Designing a nanobody against a RelE/ParE family toxin

The target is a bacterial RelE/ParE family toxin from a type II toxin-antitoxin system: MKFGKSDAKRGWDELCRTATANARRAFEVLRAQPCPFPETTRQHRLKGSLRSTTFDGQSYPLWQYEVTSGGRIWYCVDEAKRIVWLLHAGPKHPKATE

The starting binder is a nanobody (VHH) of 118 residues: QVQLVESGGGLVRPGGSLRLSCAASGSISSMDVVGWYRQAPGKQRELVARIFSYIGAEYADSVKGRFTISRDNAKNAVYLQMNSLKPEDTAVYYCNAEKGFWPPKTYWGQGTQVTVSS

Backbone model:
Amino acid sequence: MKFGKSDAKRGWDELCRTATANARRAFEVLRAQPCPFPETTRQHRLKGSLRSTTFDGQSYPLWQYEVTSGGRIWYCVDEAKRIVWLLHAGPKHPKATE
Amino acid sequence: QVQLVESGGGLVRPGGSLRLSCAASGSISSMDVVGWYRQAPGKQRELVARIFSYIGAEYADSVKGRFTISRDNAKNAVYLQMNSLKPEDTAVYYCNAEKGFWPPKTYWGQGTQVTVSS
């Protein structure tokens, strides 16, 4: 697991402080299967304009995991290198901006 | 591949202390999870303590406040400081490390015997 943005690292550190057990569960879920099939209510691709993201010159499916009732992580997956890139972590719903 | 070698086991009286060491042949800093497990005669292997590189340490309830896990990236080692030892802590202690995602790759040491007896 790596951080693709500084606000993702800050948000993840906050989740680890405030919801340590949930953060541990999220890490375990991601390292076991970051892109489940079928998708679940807690772990799924984002929709619409957020369906994919560009990271380091490449387009990836954008995924969400619900860490707590108010806290989420957004991530993409590099299958070749076996890396989960955290792009957002926080207690609120992020919104798309064009 | 990573090889893990434990040391520091032995015989100790109840209330005593031991420090277990685990030396890694590969970089321990690249591991996502490092930890210690133990297996007593006739029992299943159980978690003692582990460190998640991105989160922190987790302890079994039976050892909280008595045992401390640590890692030293400069020495490429994982440690378990065991204080206030009890006869119930008698077991073979195994070093463990895990790296990667779906699935994580798991490495085990051969174990070191800890015996707590009068």
């Amino acid at each position: 697991m790596k951080f693709g943005k500084s606000d993702a690292k800050r948000g993840w550190d906050e989740l680890c402080r405030t919801a340590t057990a949930n953060a541990r569960r999220a890490f375990e879920v991601l390292r076991a299967q970051p892109c489940p099939f079928p998708e679940t209510t807690r772990q799924h691709r984002l929709k619409g304009s957020l369906r994919s993201t560009t990271f380091d010159g490449q387009s990836y499916p954008l995924w969400q995991y619900e860490v707590t009732s108010g806290g989420r992580i957004w991530y993409c997956v590099d299958e070749a290198k076996r890396i989960v890139w955290l792009l957002h972590a926080g207690p609120k719903h992020p919104k798309a901006t064009e | 591949q990573v090889q893990l070698v434990e040391s520091g086991g032995g015989l100790v009286r109840p209330g005593g202390s031991l420090r277990l060491s685990c030396a890694a042949s590969g970089s321990i800093s690249s591991m996502d999870v490092v930890g210690w497990y133990r297996q007593a005669p006739g029992k299943q292997r159980e978690l003692v303590a582990r460190i998640f590189s991105y989160i922190g340490a987790e302890y079994a309830d039976s050892v909280k406040g008595r045992f401390t896990i640590s890692r030293d990236n400069a020495k490429n080692a994982v440690y378990l400081q065991m204080n206030s030892l009890k006869p119930e802590d008698t077991a073979v202690y195994y070093c463990n490390a895990e790296k990667g995602f779906w699935p994580p790759k798991t490495y085990w040491g051969q174990g070191t015997q800890v015996t707590v007896s009068s």

The site is largely helical. Target W12, C16 and F27 offer a hydrophobic surface, with M1 nearby and the charged R24, E28 and R31 alongside. The nanobody's CDR2 loop covers much of this surface, and CDR1 also touches target F27. CDR3 gathers around target R31 and reaches a patch of loop and strand residues: P34, V77, E79, R82 and V84.

All structures and binding outcomes here are computed rather than measured, so they may be mistaken. Residues are numbered sequentially along each chain, not by an antibody scheme. Each round makes one substitution in the best design so far.

1. Q: What does Y54→I in CDR2 do? A: It ranks better than the starting design. The tyrosine lies against target M1 and F27 and hydrogen bonds to the M1 backbone. Isoleucine gives up that bond but still touches both residues, keeps the backbone hydrogen bond to target W12 and adds packing against W12. Elsewhere, binder W102 stops packing against target E79. A compact hydrophobic side chain seems to suit this nonpolar corner, and I54 is carried forward.

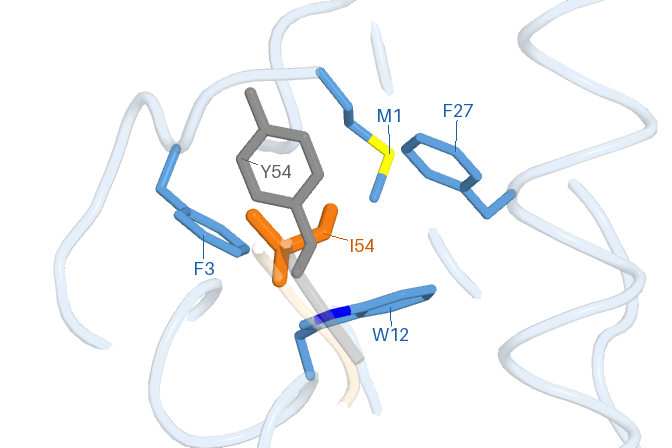
Y54→I with target M1, F3, W12 and F27, showing the old side chain in gray, the new one in orange and target residues in blue. Dashes in these pictures mark polar contacts in a single prediction; only those that persist from model to model count as bonds in the text.

2. Q: How does I55→T fare, one position along? A: It is predicted to bind far worse. Binder I55 nestles among target W12, C16, R24 and F27, whereas the threonine variant cannot be placed reliably. Threonine keeps the branched shape but is smaller and carries a hydroxyl, probably a poor trade in such hydrophobic surroundings. I55 stays.

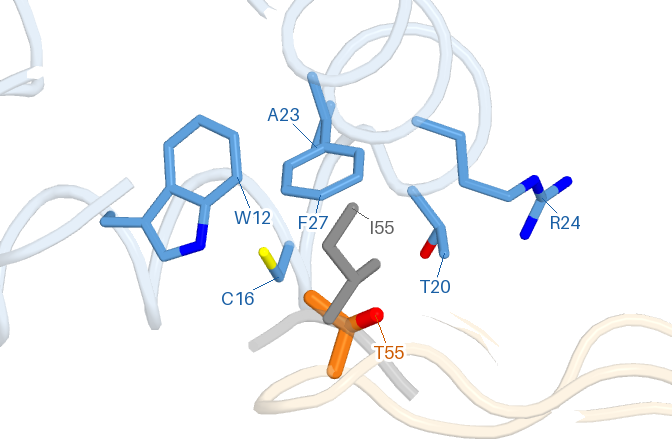
I55→T, laid onto the earlier design's pose, with target W12, C16, T20, A23, R24 and F27.

3. Q: What happens with R50→F in CDR2? A: The variant is far inferior by the score. Binder R50 forms a salt bridge with target E28, and with phenylalanine no dependable binding arrangement emerges. An uncharged ring cannot pair with a carboxylate as arginine does, which may explain the drop. The design keeps R50.

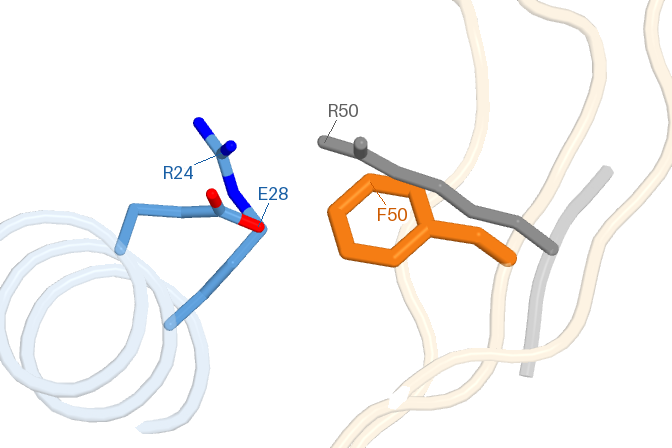
R50→F beside target R24 and E28.

4. Q: And P104→V in CDR3? A: This gives a better predicted binder. Proline and valine both rest against target R31, so the local contacts do not explain the gain. The visible difference is at binder W102, which picks up packing and a hydrogen bond with target E79. Releasing proline's backbone constraint may let the loop settle more comfortably. V104 joins I54 in the best design so far.

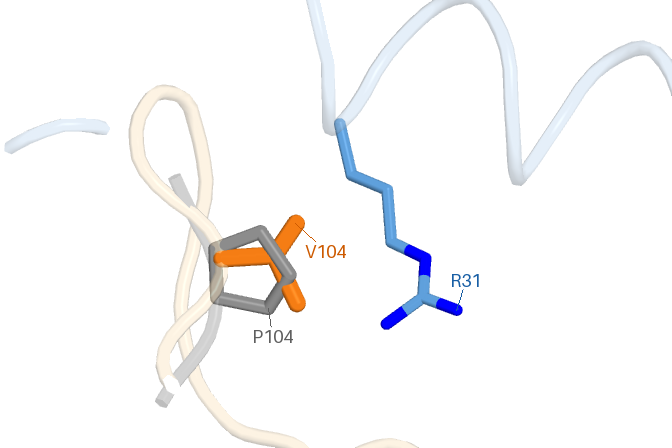
P104→V next to target R31.

5. Q: What is the effect of W102→L in CDR3? A: It ranks far worse. The tryptophan spreads over target P34, V77, E79, R82 and V84, with hydrogen bonds to E79 and, through its backbone, to target R31 and R82. The leucine variant has no trustworthy modelled position. Leucine is hydrophobic too, but presumably cannot cover the area that the broad indole ring does. W102 is retained.

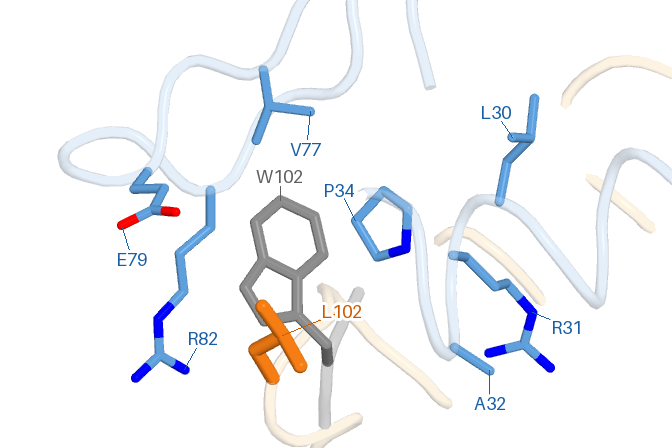
W102→L among target L30, R31, A32, P34, V77, E79 and R82.

6. Q: Over in CDR1, what does D32→I do? A: The result is a far poorer predicted binder. Binder D32 lies against target F27, an aromatic neighbour that might seem a natural partner for isoleucine, yet the variant finds no convincing fit. That contact does not explain the loss. Aspartate may help shape the binder's own loops, or isoleucine may crowd them. D32 stays.

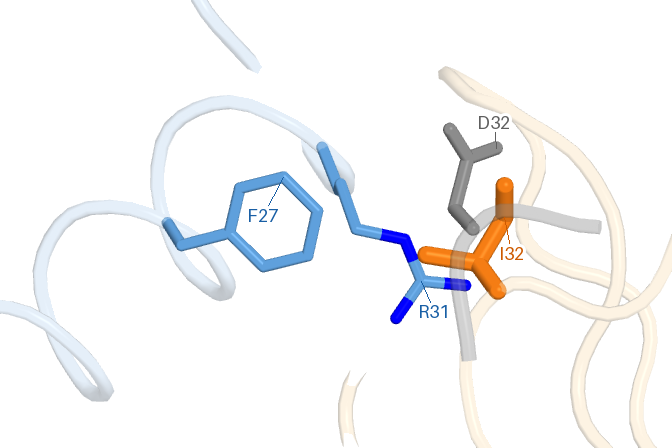
D32→I near target F27 and R31.

7. Q: How does W102→V compare with the best design so far? A: It is predicted to bind far worse. The CDR3 tryptophan's reach from target P34 to V84 gives way to a complex too uncertain to interpret. Valine is smaller still than leucine, and together the two results suggest that this patch needs size and shape as well as hydrophobicity. The tryptophan remains.

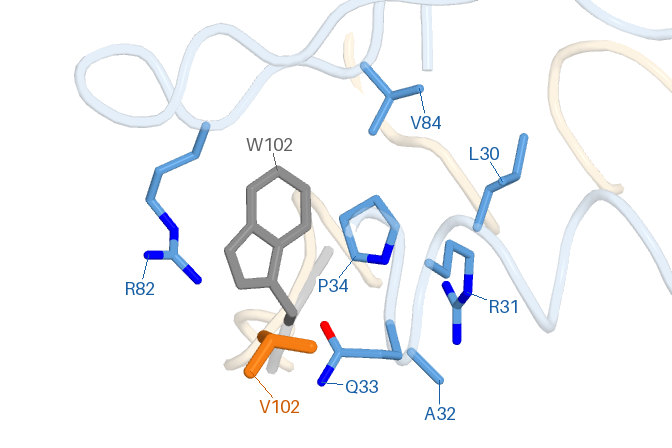
W102→V with target L30, R31, A32, Q33, P34, R82 and V84.

8. Q: What comes of F52→N in CDR2? A: By the score, it is far inferior. Binder F52 lies along the helix against target R24, F27 and E28, while the asparagine variant cannot be positioned with confidence. A short polar amide is probably poor cover for the ring of target F27 and the nonpolar stems of its charged neighbours. F52 is kept.

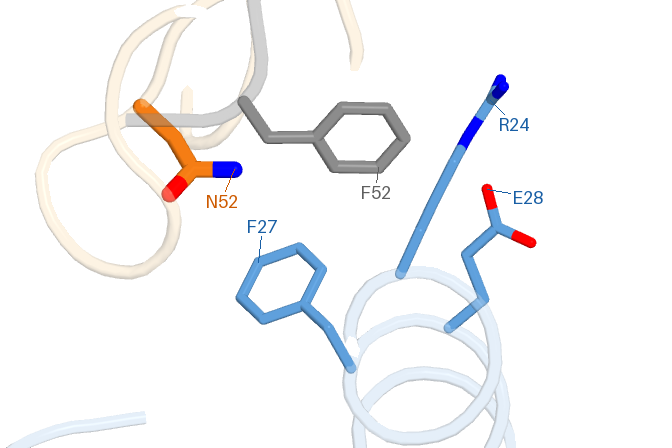
F52→N facing target R24, F27 and E28.

9. Q: What about I55→R in CDR2? A: This substitution ranks far worse. Arginine keeps isoleucine's contact with target C16 but leaves W12, R24 and F27, ending up against the similarly charged target R17. Binder I54 loses its contact with target M1 and its backbone bond to W12, and binder W102 loses its bond to target E79. Binder D32 and G100 do gain contacts with target R31, but lost packing and charge repulsion seem to outweigh them. I55 stays.

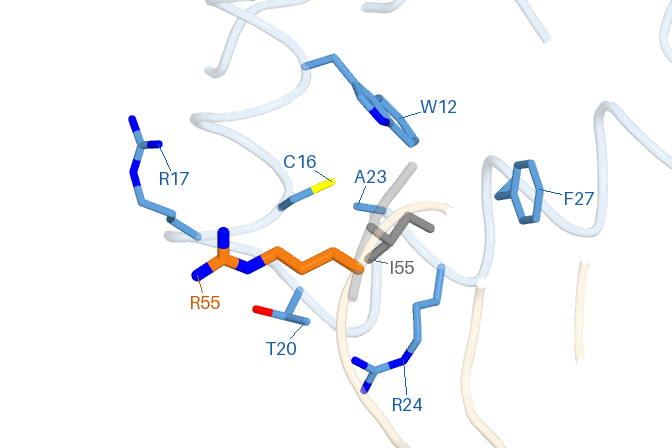
I55→R with target W12, C16, R17, T20, A23, R24 and F27.

10. Q: How does I55→W fare at the same position? A: It makes a far poorer predicted binder. Where isoleucine fits among target W12, C16, R24 and F27, tryptophan yields no reliable structure of the complex. Its ring may simply be too large. Taken with threonine and arginine, this points to a spot that is selective for both size and nonpolar character, and isoleucine is retained.

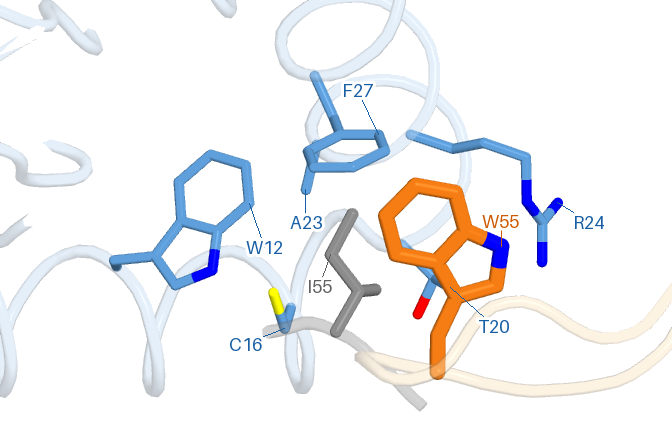
I55→W among target W12, C16, T20, A23, R24 and F27.

11. Q: What does F52→L do in CDR2? A: It is predicted to bind worse. Leucine still touches target R24 and F27 but no longer E28, and the nanobody shifts. Binder D32 trades target F27 for R31 and a hydrogen bond to the M1 backbone, while binder I54 reaches target F3. Binder I55 loses target C16, and binder R50 loses its salt bridge to target E28. The cost may lie in this wider rearrangement, and F52 stays.

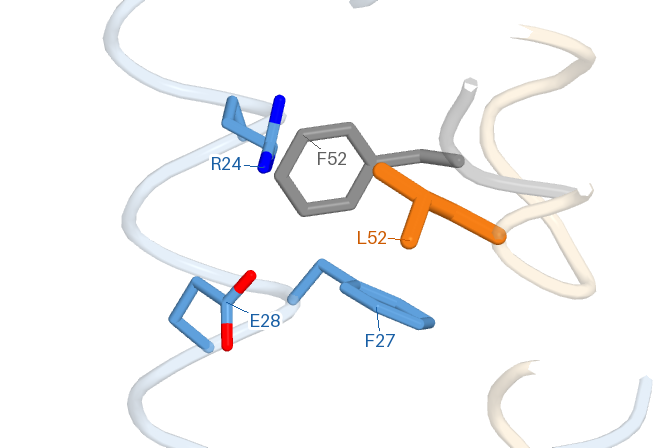
F52→L beside target R24, F27 and E28.

12. Q: What happens with E58→Q in CDR2? A: The variant is superior by the score. Glutamate both lies against target R24 and forms a salt bridge with it, whereas neutral glutamine keeps only the packing. Binder R50 also comes close to the like charge of target R31. Neither change looks favorable, so the contacts leave the gain unexplained, though it suggests that this salt bridge is dispensable. Q58 is carried forward with I54 and V104.

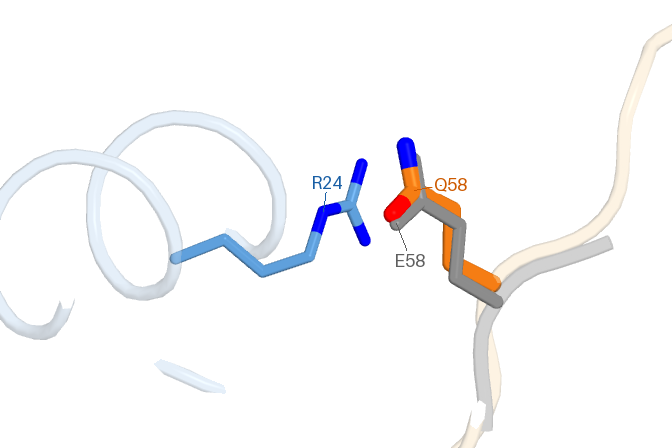
E58→Q next to target R24.

13. Q: And the neighbouring A57→T? A: It ranks about the same. Alanine only grazes target R24, and so does threonine. This CDR2 position sits at the fringe of the interface, where a little extra bulk and a hydroxyl apparently have nothing to engage. The best design so far keeps A57.

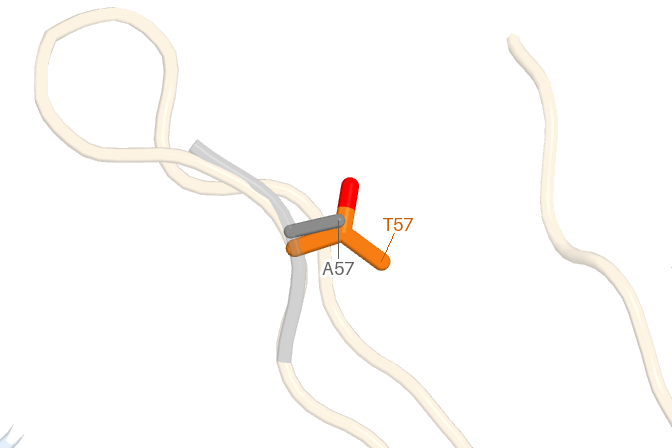
A57→T, with no target residue close enough to be drawn.

14. Q: What is the effect of F52→I in CDR2? A: Predicted binding is about unchanged. Isoleucine keeps phenylalanine's contact with target F27 but drops R24 and E28. Meanwhile binder V33 gains target F27, binder I55 gains target A23, and binder F101 loses target F27. An aromatic ring thus seems optional. Unlike leucine, isoleucine leaves the bridge from binder R50 to target E28 intact, which may be why the two isomers differ. F52 stays.

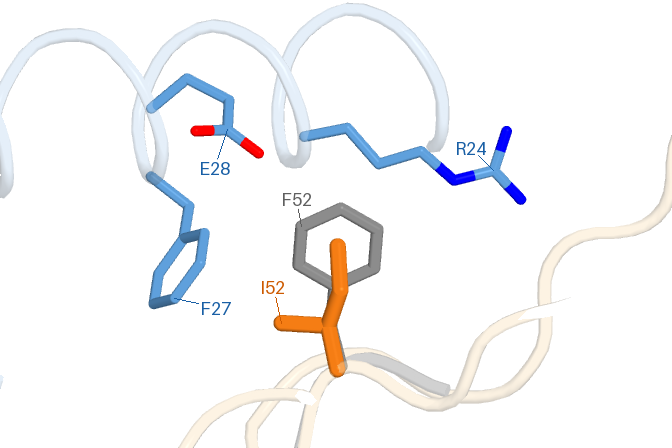
F52→I with target R24, F27 and E28.

15. Q: How does F101→S in CDR3 turn out? A: By the score, it is roughly level. Phenylalanine touches target M1, F27, L30, R31 and V84, and serine retains only R31. Binder E98 gains packing against target R31, and binder R50 is no longer close to that like charge. These changes may offset the loss, or the ring may contribute less than its contacts suggest. F101 is kept.

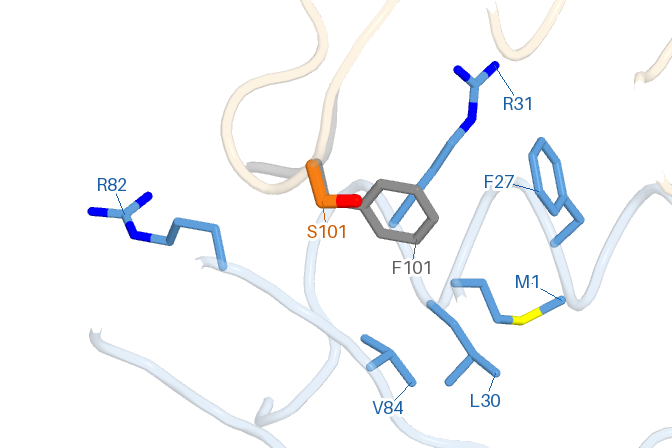
F101→S among target M1, F27, L30, R31, R82 and V84.

16. Q: What comes of R50→I in CDR2? A: It ranks far worse. Arginine pairs with target E28 while sitting near the positive target R31, and the isoleucine variant has no credible placement. As with phenylalanine, a hydrophobic replacement removes the charge. The salt bridge probably matters more than any nearby repulsion, and R50 remains.

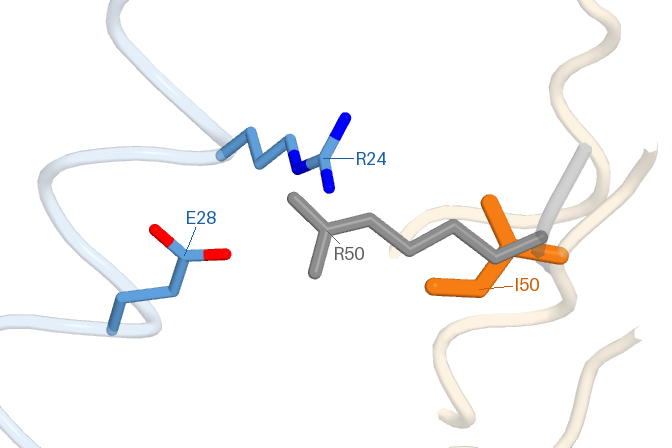
R50→I near target R24 and E28.

17. Q: What does G100→A do in CDR3? A: It is predicted to bind far worse. Glycine merely brushes target R31, yet adding a methyl group leaves the complex without a dependable model. Direct contacts do not account for this. Glycine permits backbone angles and tight spaces that alanine does not, and the loop may need that to present binder W102. G100 stays.

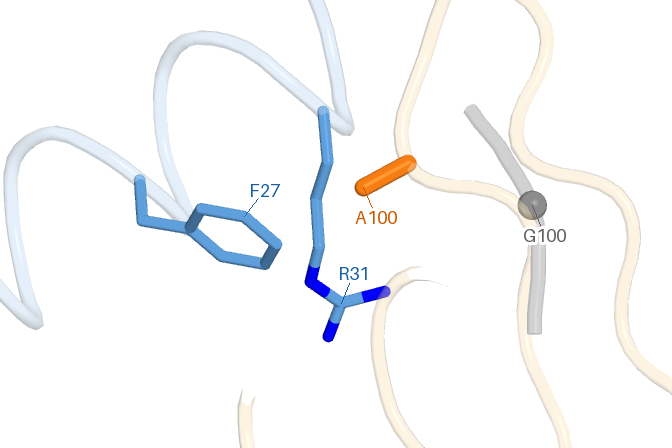
G100→A beside target F27 and R31.

The best design overall comes from round 12 and carries Y54→I/E58→Q/P104→V. It ranks far better than the start, and its predicted interface is moderately confident.

Its sequence is: QVQLVESGGGLVRPGGSLRLSCAASGSISSMDVVGWYRQAPGKQRELVARIFSIIGAQYADSVKGRFTISRDNAKNAVYLQMNSLKPEDTAVYYCNAEKGFWPVKTYWGQGTQVTVSS

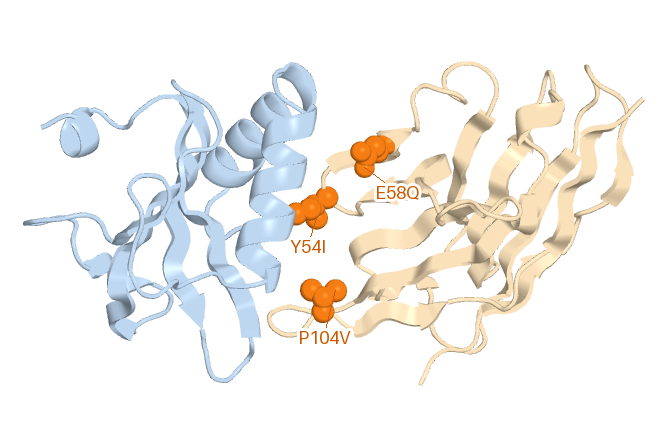
The whole final complex, with the target in pale blue, the binder in pale orange and the side chains of Y54→I/E58→Q/P104→V as orange spheres.

So what does this target want from a binder? On the helical surface around target W12, C16 and F27, the predictions favor well-fitted hydrophobic side chains. Binder position 55 prefers isoleucine to the smaller polar, charged and bulky alternatives tried, and position 54 prefers isoleucine to tyrosine. Position 52 accepts phenylalanine or isoleucine, with leucine ranking worse and asparagine far worse.

Over target P34, V77, R82 and V84, the predictions favor a broad tryptophan at binder 102, its backbone hydrogen bonded to target R31 and R82. Its contact with target E79 comes and goes and is absent from the final model. In the same loop, glycine is favored at 100 and valine over proline at 104. Among the charges, binder R50 opposite target E28 appears important, while neutral glutamine is preferred at binder 58. Binder E98 keeps its salt bridge to target R31, but no round tests it.

The predictions argue against shrinking binder W102 to an aliphatic residue, making R50 or D32 hydrophobic, or enlarging G100. They tolerate threonine at 57 and serine at 101. That contrast within CDR3 is worth remembering: F101 touches much of the site yet can be replaced, while G100 hardly touches it and appears hard to do without.